# Side-chain changes in a minibinder against an RNA methyltransferase

The target is an RNA methyltransferase.

Target sequence: MAFDEDLADRIRGVLGPRTGVTEKKMFGGLAFLLDGKMFCGIAKDDLMVRVGPDYHEEALQKPHVRPMDFTGRPMKGYVFVGPAGCDTEDDVAEWVERGTNFVSTLPVKSRSG

Starting binder sequence: SRRDYNEFFEKMVKKIERLLKKGKLKDAKYLFFIAMLVKQIAIEEGAIDKSTVEKVERVKEKLLKKKREAQ

Predicted starting complex, target first:
């Protein structure tokens, strides 16, 4: 079981030479971080996006979007986007921008962020 | 919130353990990856208890053991 390498390459393409981006592989999946804050990840063929609580309900209205509800109660601020919701470069760019925009609003943990 | 994260991890660990008992390693690995993503976020927010981290680590060890046995 491996994450979708083509989706990973498309995410990298959208991010381009952006500074502060790191990747973390774990247990067959891939996480993308901006300044140490995770904003999206690839679980098999699905894109997990950290959209934040304010956008959560709007994100769920988009096609091919599902809540994170593995425990029977949706976790607010996180959504999954299936392969059909990441079909185009514009689709991927929208979700990447949503995730990066959200984590950019979060407090800096260190002195110089 | 910390309560929400603790509740999430409690339920996720139980689901993963049930899957491992049933021999459903592929499904257990998928759920564990999701749990690891959320754990990263909870740590960043300072919203995770030490005991919860230990529970997740214990499930990780069970998963790695099952993965070796399946080879």
């Amino acid at each position: 079981m491996a994450f979708d390498e083509d989706l990973a390459d498309r995410i990298r393409g959208v991010l381009g030479p952006r500074t502060g981006v790191t990747e973390k592989k774990m247990f067959g999946g891939l996480a993308f971080l901006l300044d140490g804050k995770m904003f999206c990840g690839i679980a098999k063929d699905d894109l997990m996006v950290r959209v934040g609580p304010d956008y959560h309900e709007e994100a769920l209205q988009k096609p091919h979007v599902r809540p994170m509800d593995f425990t029977g109660r949706p976790m607010k601020g996180y959504v999954f986007v299936g392969p059909a919701g990441c079909d185009t470069e514009d689709d991927v760019a929208e979700w990447v921008e949503r995730g990066t925009n959200f984590v950019s609003t979060l407090p800096v943990k260190s002195r110089s962020g | 919130s910390r309560r929400d994260y603790n509740e999430f991890f409690e339920k996720m660990v139980k689901k993963i353990e049930r899957l491992l008992k049933k021999g459903k390693l592929k499904d257990a690995k998928y759920l564990f990856f999701i749990a690891m993503l959320v754990k990263q976020i909870a740590i960043e927010e300072g919203a995770i208890d030490k005991s919860t981290v230990e529970k997740v680590e214990r499930v990780k060890e069970k998963l790695l053991k099952k993965k070796r046995e399946a080879q």

All structures and changes in binding described here are computed predictions, and none has been confirmed by measurement.

## 1. Phe32→Leu

The Phe32→Leu substitution is predicted to enhance affinity for the target. Position 32, in the binder's second helix, rests against target Phe27 with either side chain. With leucine there, binder Met36 also reaches that ring, so the smaller residue may let its neighbours fit more closely. Although binder Asp4 loses its salt bridge to target Arg73, this variant becomes the parent, the design on which further changes are made.

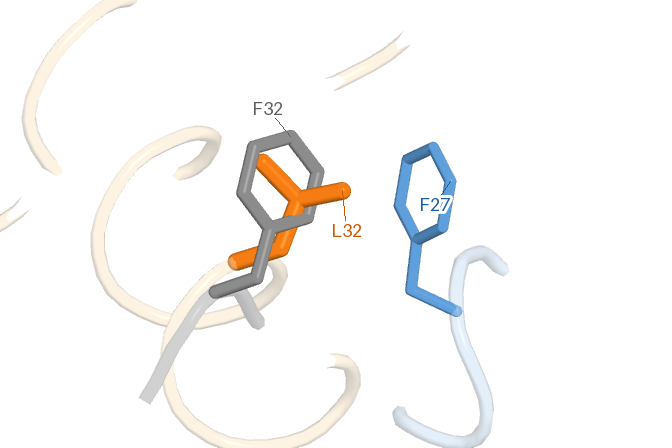
Phe32→Leu beside target Phe27, with the old side chain in gray, the new one in orange and the target residue in blue. Throughout, dashed lines are the polar contacts of just the one model drawn; some don't hold up in repeat predictions, and the text doesn't count them.

## 2. Ile41→Gly

With Ile41→Gly in place, the modelled binder engages the target far better than the parent does. Isoleucine, in the second helix, lay against target Met38, Arg50 and Tyr78. Glycine gives up that packing, but its backbone hydrogen-bonds to Arg50, while binder Tyr5 and Val38 settle against target Tyr78. Removing the side chain probably lets the helix sit closer to the target. This variant is the new parent.

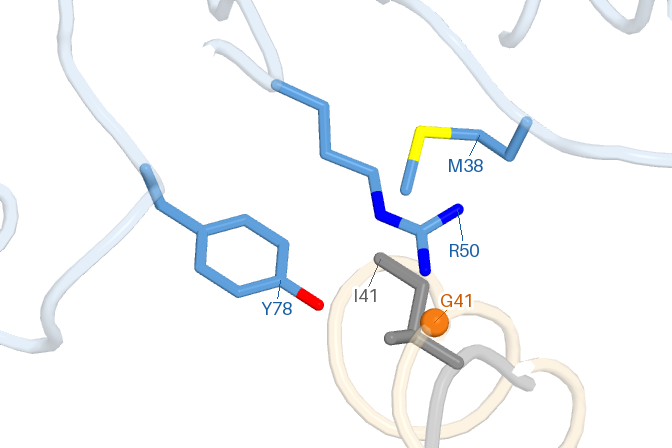
Ile41→Gly with target Met38, Arg50 and Tyr78.

## 3. Leu32→Ala

Here's what Leu32→Ala does to this binder: it lowers predicted affinity. Alanine still touches target Phe27, but a methyl group presumably covers less of the ring. Since leucine also outperforms phenylalanine, the site seems to suit a medium-sized hydrophobic residue. Leu32 stays.

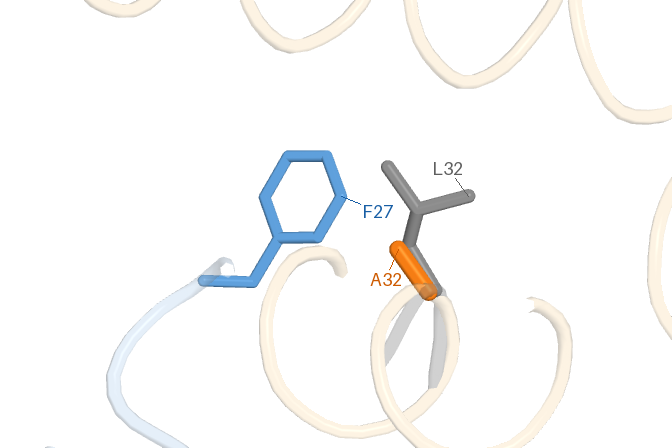
Leu32→Ala next to target Phe27.

## 4. Leu37→Val and Gly41→Glu

In brief, the prediction for Leu37→Val with Gly41→Glu is much worse. In the second helix, valine keeps leucine's contacts with target Met38 and Met48 but no longer reaches Met26 or Ala31. Glutamate trades the backbone hydrogen bond to target Arg50 for a salt bridge, and binder Tyr5 parts from target Tyr78. Renewed bulk at position 41 may outweigh the attractive charge pair, though this variant cannot separate the two changes. Neither is kept.

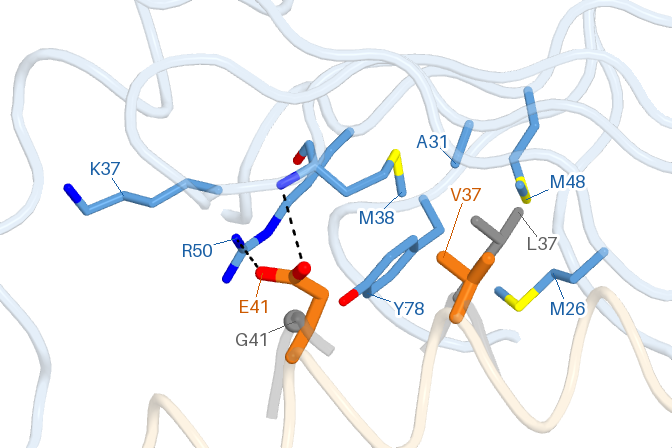
Leu37→Val and Gly41→Glu among target Met26, Ala31, Met38, Met48, Arg50 and Tyr78.

## 5. Glu44→Lys

The Glu44→Lys substitution sharply reduces computed affinity. Glutamate, late in the second helix, forms a salt bridge with target Arg50 and a hydrogen bond to the backbone of target Met38. Lysine makes neither and lies against target Gly36 and Lys37, bringing positive charge to an already positive patch. Binder Gly41 also loses its bond to Arg50. The parent keeps Glu44.

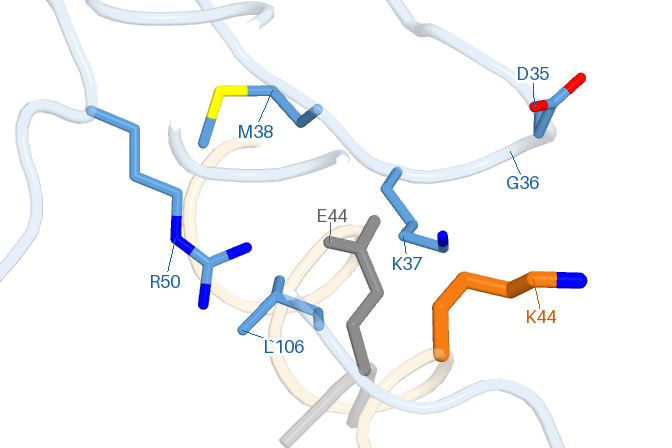
Glu44→Lys with target Gly36, Lys37, Met38 and Arg50.

## 6. Phe8→Met

With Phe8→Met in place, the binder is expected to hold the target less well than the parent. From the first helix, phenylalanine spans target Met68, Thr71 and Met75, whereas methionine reaches only Met75. Binder Tyr5 also loses its hold on target Tyr78. A broad, rigid ring seems to cover this surface better than a flexible chain, and Phe8 stays.

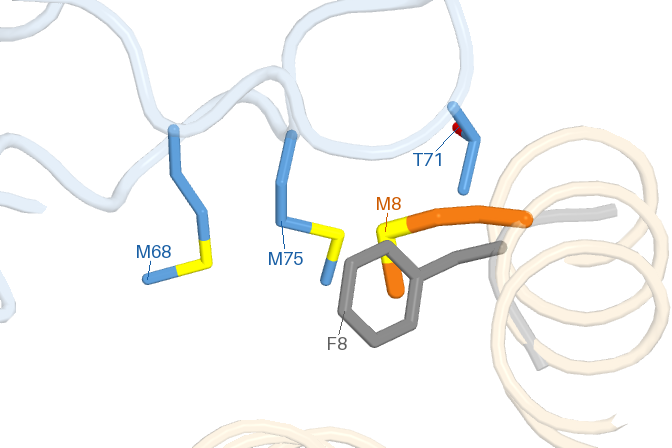
Phe8→Met facing target Met68, Thr71 and Met75.

## 7. Leu31→Phe and Leu37→Arg

Here's what Leu31→Phe and Leu37→Arg do together: they leave predicted affinity about the same. Position 31, in the second helix, touches target Phe70 either way. Arginine keeps leucine's contacts with target Ala31, Met38 and Met48, probably through its hydrocarbon stem, but loses Met26 and puts its charge near target Lys24. The changes may each be harmless, or they may cancel. The parent is retained.

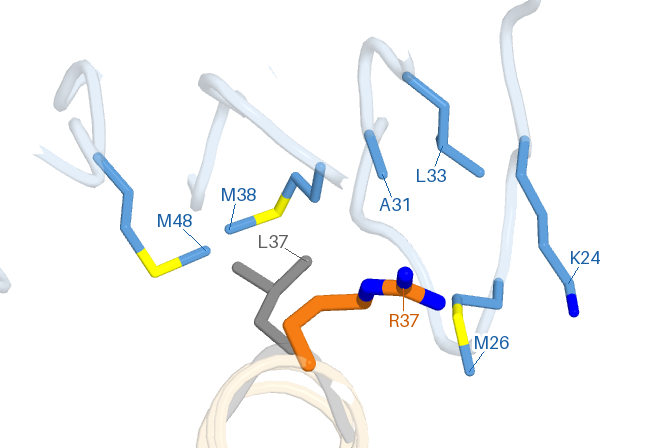
Leu37→Arg with target Lys24, Met26, Ala31, Met38 and Met48.

## 8. Glu44→Tyr

The computed verdict on Glu44→Tyr is far worse. Tyrosine lies along target Gly36 and Lys37 and hydrogen-bonds to the Gly36 backbone, but glutamate's links to target Arg50 and Met38 are gone. Because tyrosine is uncharged, this suggests that losing those links is costly even without lysine's repulsion. Glu44 stays.

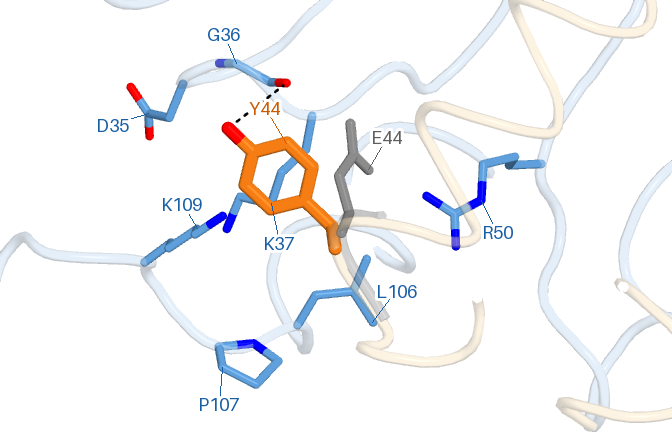
Glu44→Tyr near target Gly36, Lys37, Arg50 and Leu106.

## 9. Ile43→Leu and Arg58→Lys

The Ile43→Leu and Arg58→Lys substitutions are together about neutral for predicted affinity. They sit in the second and third helices, respectively, and neither position makes lasting contact with the target before or after. Both preserve the side chain's character, so little effect is unsurprising. Neither is carried forward.

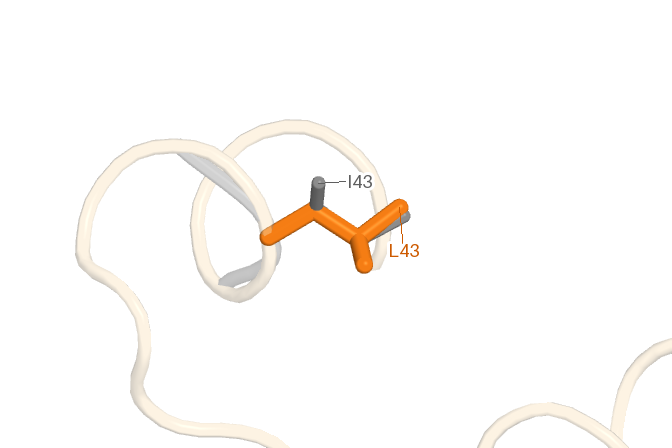
Ile43→Leu, with no target residue near enough to be drawn.

## 10. Leu37→Ala and Glu44→Asp

With Leu37→Ala and Glu44→Asp in place, the modelled binder engages the target about as well as the parent. Aspartate preserves the bonds to target Arg50 and the Met38 backbone. Alanine touches only target Met48, but binder Phe33 now also reaches Met48, and binder Gln40 meets target Leu33 and Met38. These neighbours may make up for the lost packing. The parent stands.

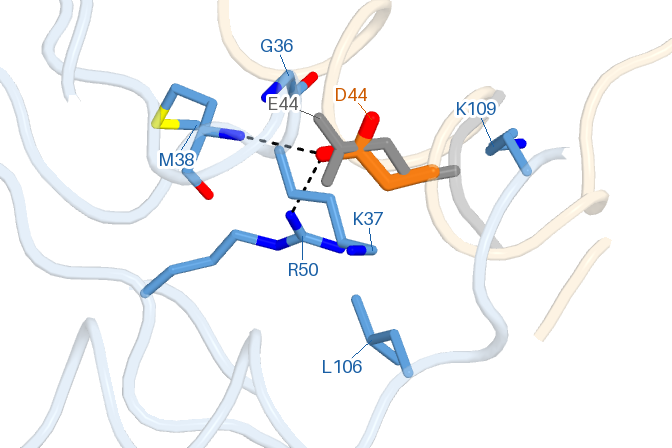
Glu44→Asp, one of the paired changes, with target Lys37, Met38 and Arg50.

## 11. Glu44→Asp

Here's what Glu44→Asp does alone: it keeps computed affinity essentially unchanged. The shorter acid still pairs with target Arg50 and bonds to the backbone of target Met38, so charge appears to matter more than length. This also implies that alanine at binder position 37 cost little in the previous variant. The parent keeps glutamate.

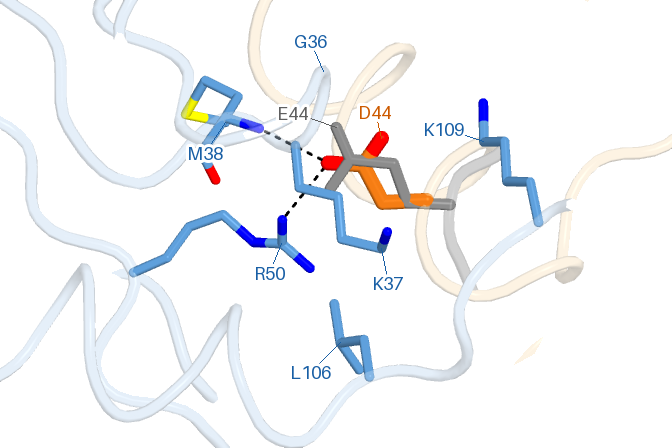
Glu44→Asp beside target Lys37, Met38, Arg50 and Leu106.

## 12. Phe9→Leu and Gln40→Met

In a word, the prediction for Phe9→Leu with Gln40→Met is better. Position 9, in the first helix, has no stable target contact with either residue. In the second helix, methionine exchanges glutamine's hydrogen bond to the backbone of target Gly36 for packing against target Leu33 and Met38. That hydrophobic contact is a plausible explanation, but neither change is tested alone. Both enter the new parent.

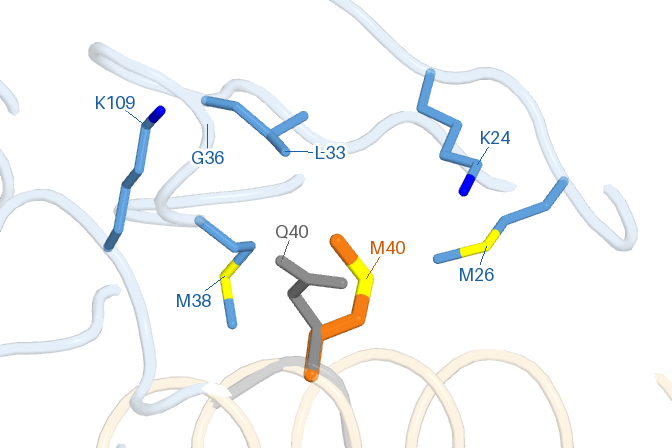
Gln40→Met with target Leu33, Gly36 and Met38.

## 13. Glu44→Leu

The Glu44→Leu substitution is predicted to reduce affinity. Leucine touches target Lys37 and Leu106, but its side chain cannot make glutamate's polar bonds to target Arg50 and Met38. Binder Gly41 loses its hydrogen bond as well. Hydrophobic contact seems a poor replacement for this network, and the change is dropped.

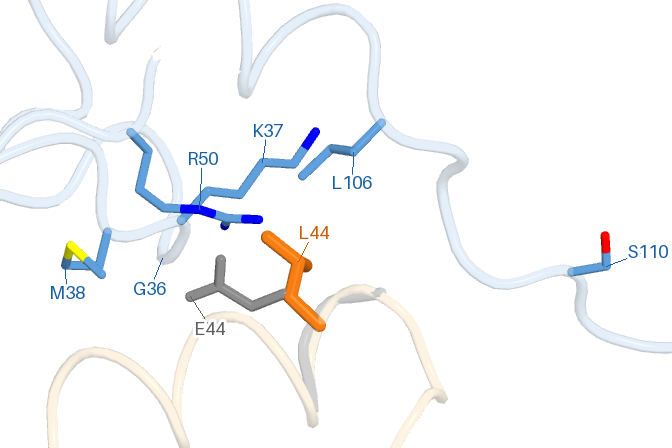
Glu44→Leu among target Lys37, Met38, Arg50 and Leu106.

## 14. Lys15→His

With Lys15→His in place, expected binding is about the same as the parent's. Both side chains only graze target Phe70 from the first helix, and no other contacts shift. There appears to be little here to gain or lose, and Lys15 stays.

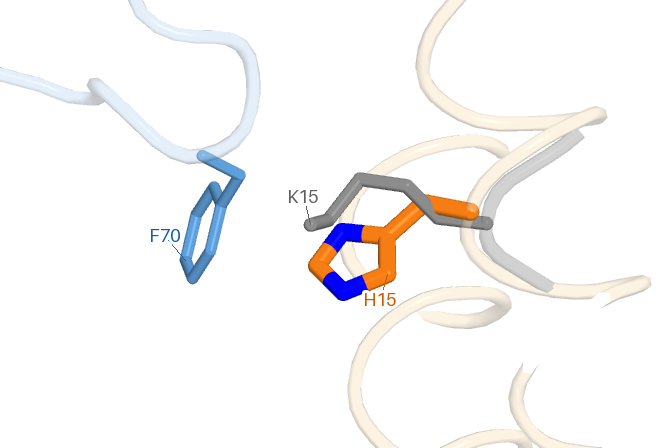
Lys15→His near target Phe70.

## 15. Leu63→Trp

Here's what Leu63→Trp does to this binder: it leaves predicted affinity roughly where it was. Tryptophan takes over leucine's contact with target Phe27 from the third helix, while binder Leu64 loses its own contact with that ring. The larger residue may simply redistribute the packing. It is not kept.

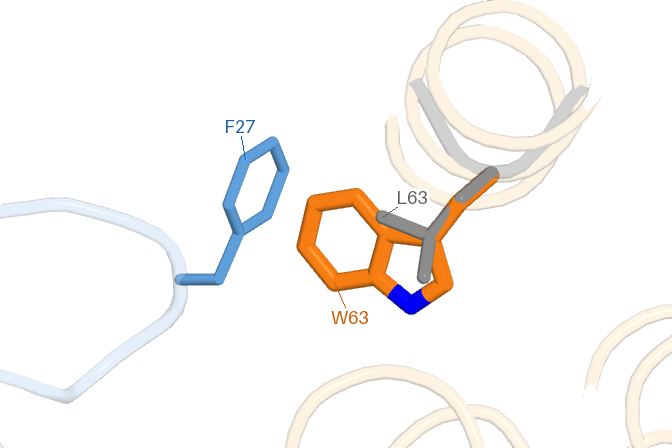
Leu63→Trp beside target Phe27.

## 16. Gly41→Phe

Summed up, Gly41→Phe is computed to be far worse. The ring touches target Met38, Met48, Arg50 and Tyr78, but the backbone hydrogen bond to Arg50 disappears. Binder Phe33, Val38 and Met40 also lose contact with target Ile42, Tyr78 and Leu33, respectively. As with isoleucine, a side chain that makes contacts of its own probably keeps the rest of the helix from seating well. Gly41 stays.

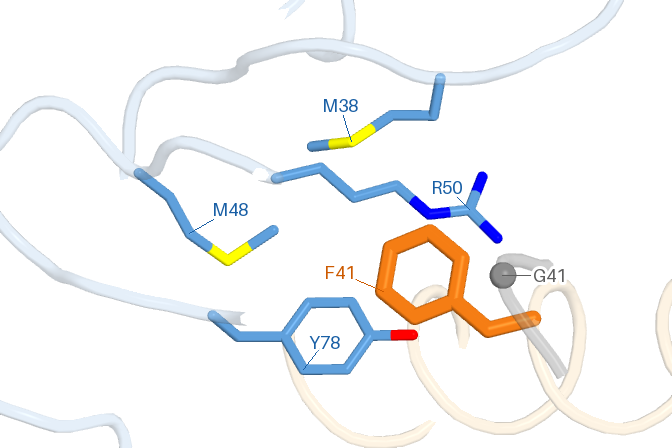
Gly41→Phe with target Met38, Met48, Arg50 and Tyr78.

## What this target wants from a binder

The best design is variant 12, which carries Phe9→Leu, Phe32→Leu, Gln40→Met and Ile41→Gly. It is predicted to bind far better than the starting design, and its interface is modelled with confidence.

Final binder sequence: SRRDYNEFLEKMVKKIERLLKKGKLKDAKYLLFIAMLVKMGAIEEGAIDKSTVEKVERVKEKLLKKKREAQ

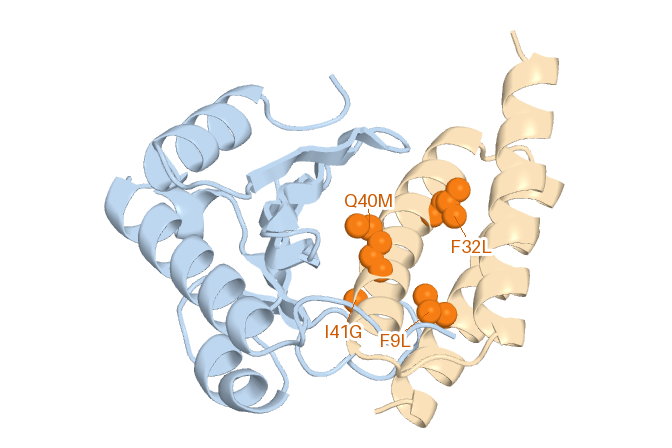
The final complex, with the target in pale blue, the binder in pale orange and the side chains that differ from the start as orange spheres.

The predictions favor a largely hydrophobic face on the binder's second helix. Phe33 and Ile34, never varied here, lie at its centre, and a medium-sized leucine at position 32 suits target Phe27. Methionine at position 40 fits against target Leu33 and Met38, though its benefit is seen only alongside Phe9→Leu. On the first helix, aromatic Phe8 is preferred to methionine. Binder positions 15, 31, 37, 43, 58 and 63 each accept some substitution, alone or in a pair, with little predicted effect.

The strongest preferences lie around target Arg50. There the models favor glycine at binder position 41, whose backbone can bond to the arginine, and glutamate or aspartate at position 44 to pair with its charge. They argue against bulk at 41, a positive or uncharged residue at 44, and shrinking position 32 to alanine.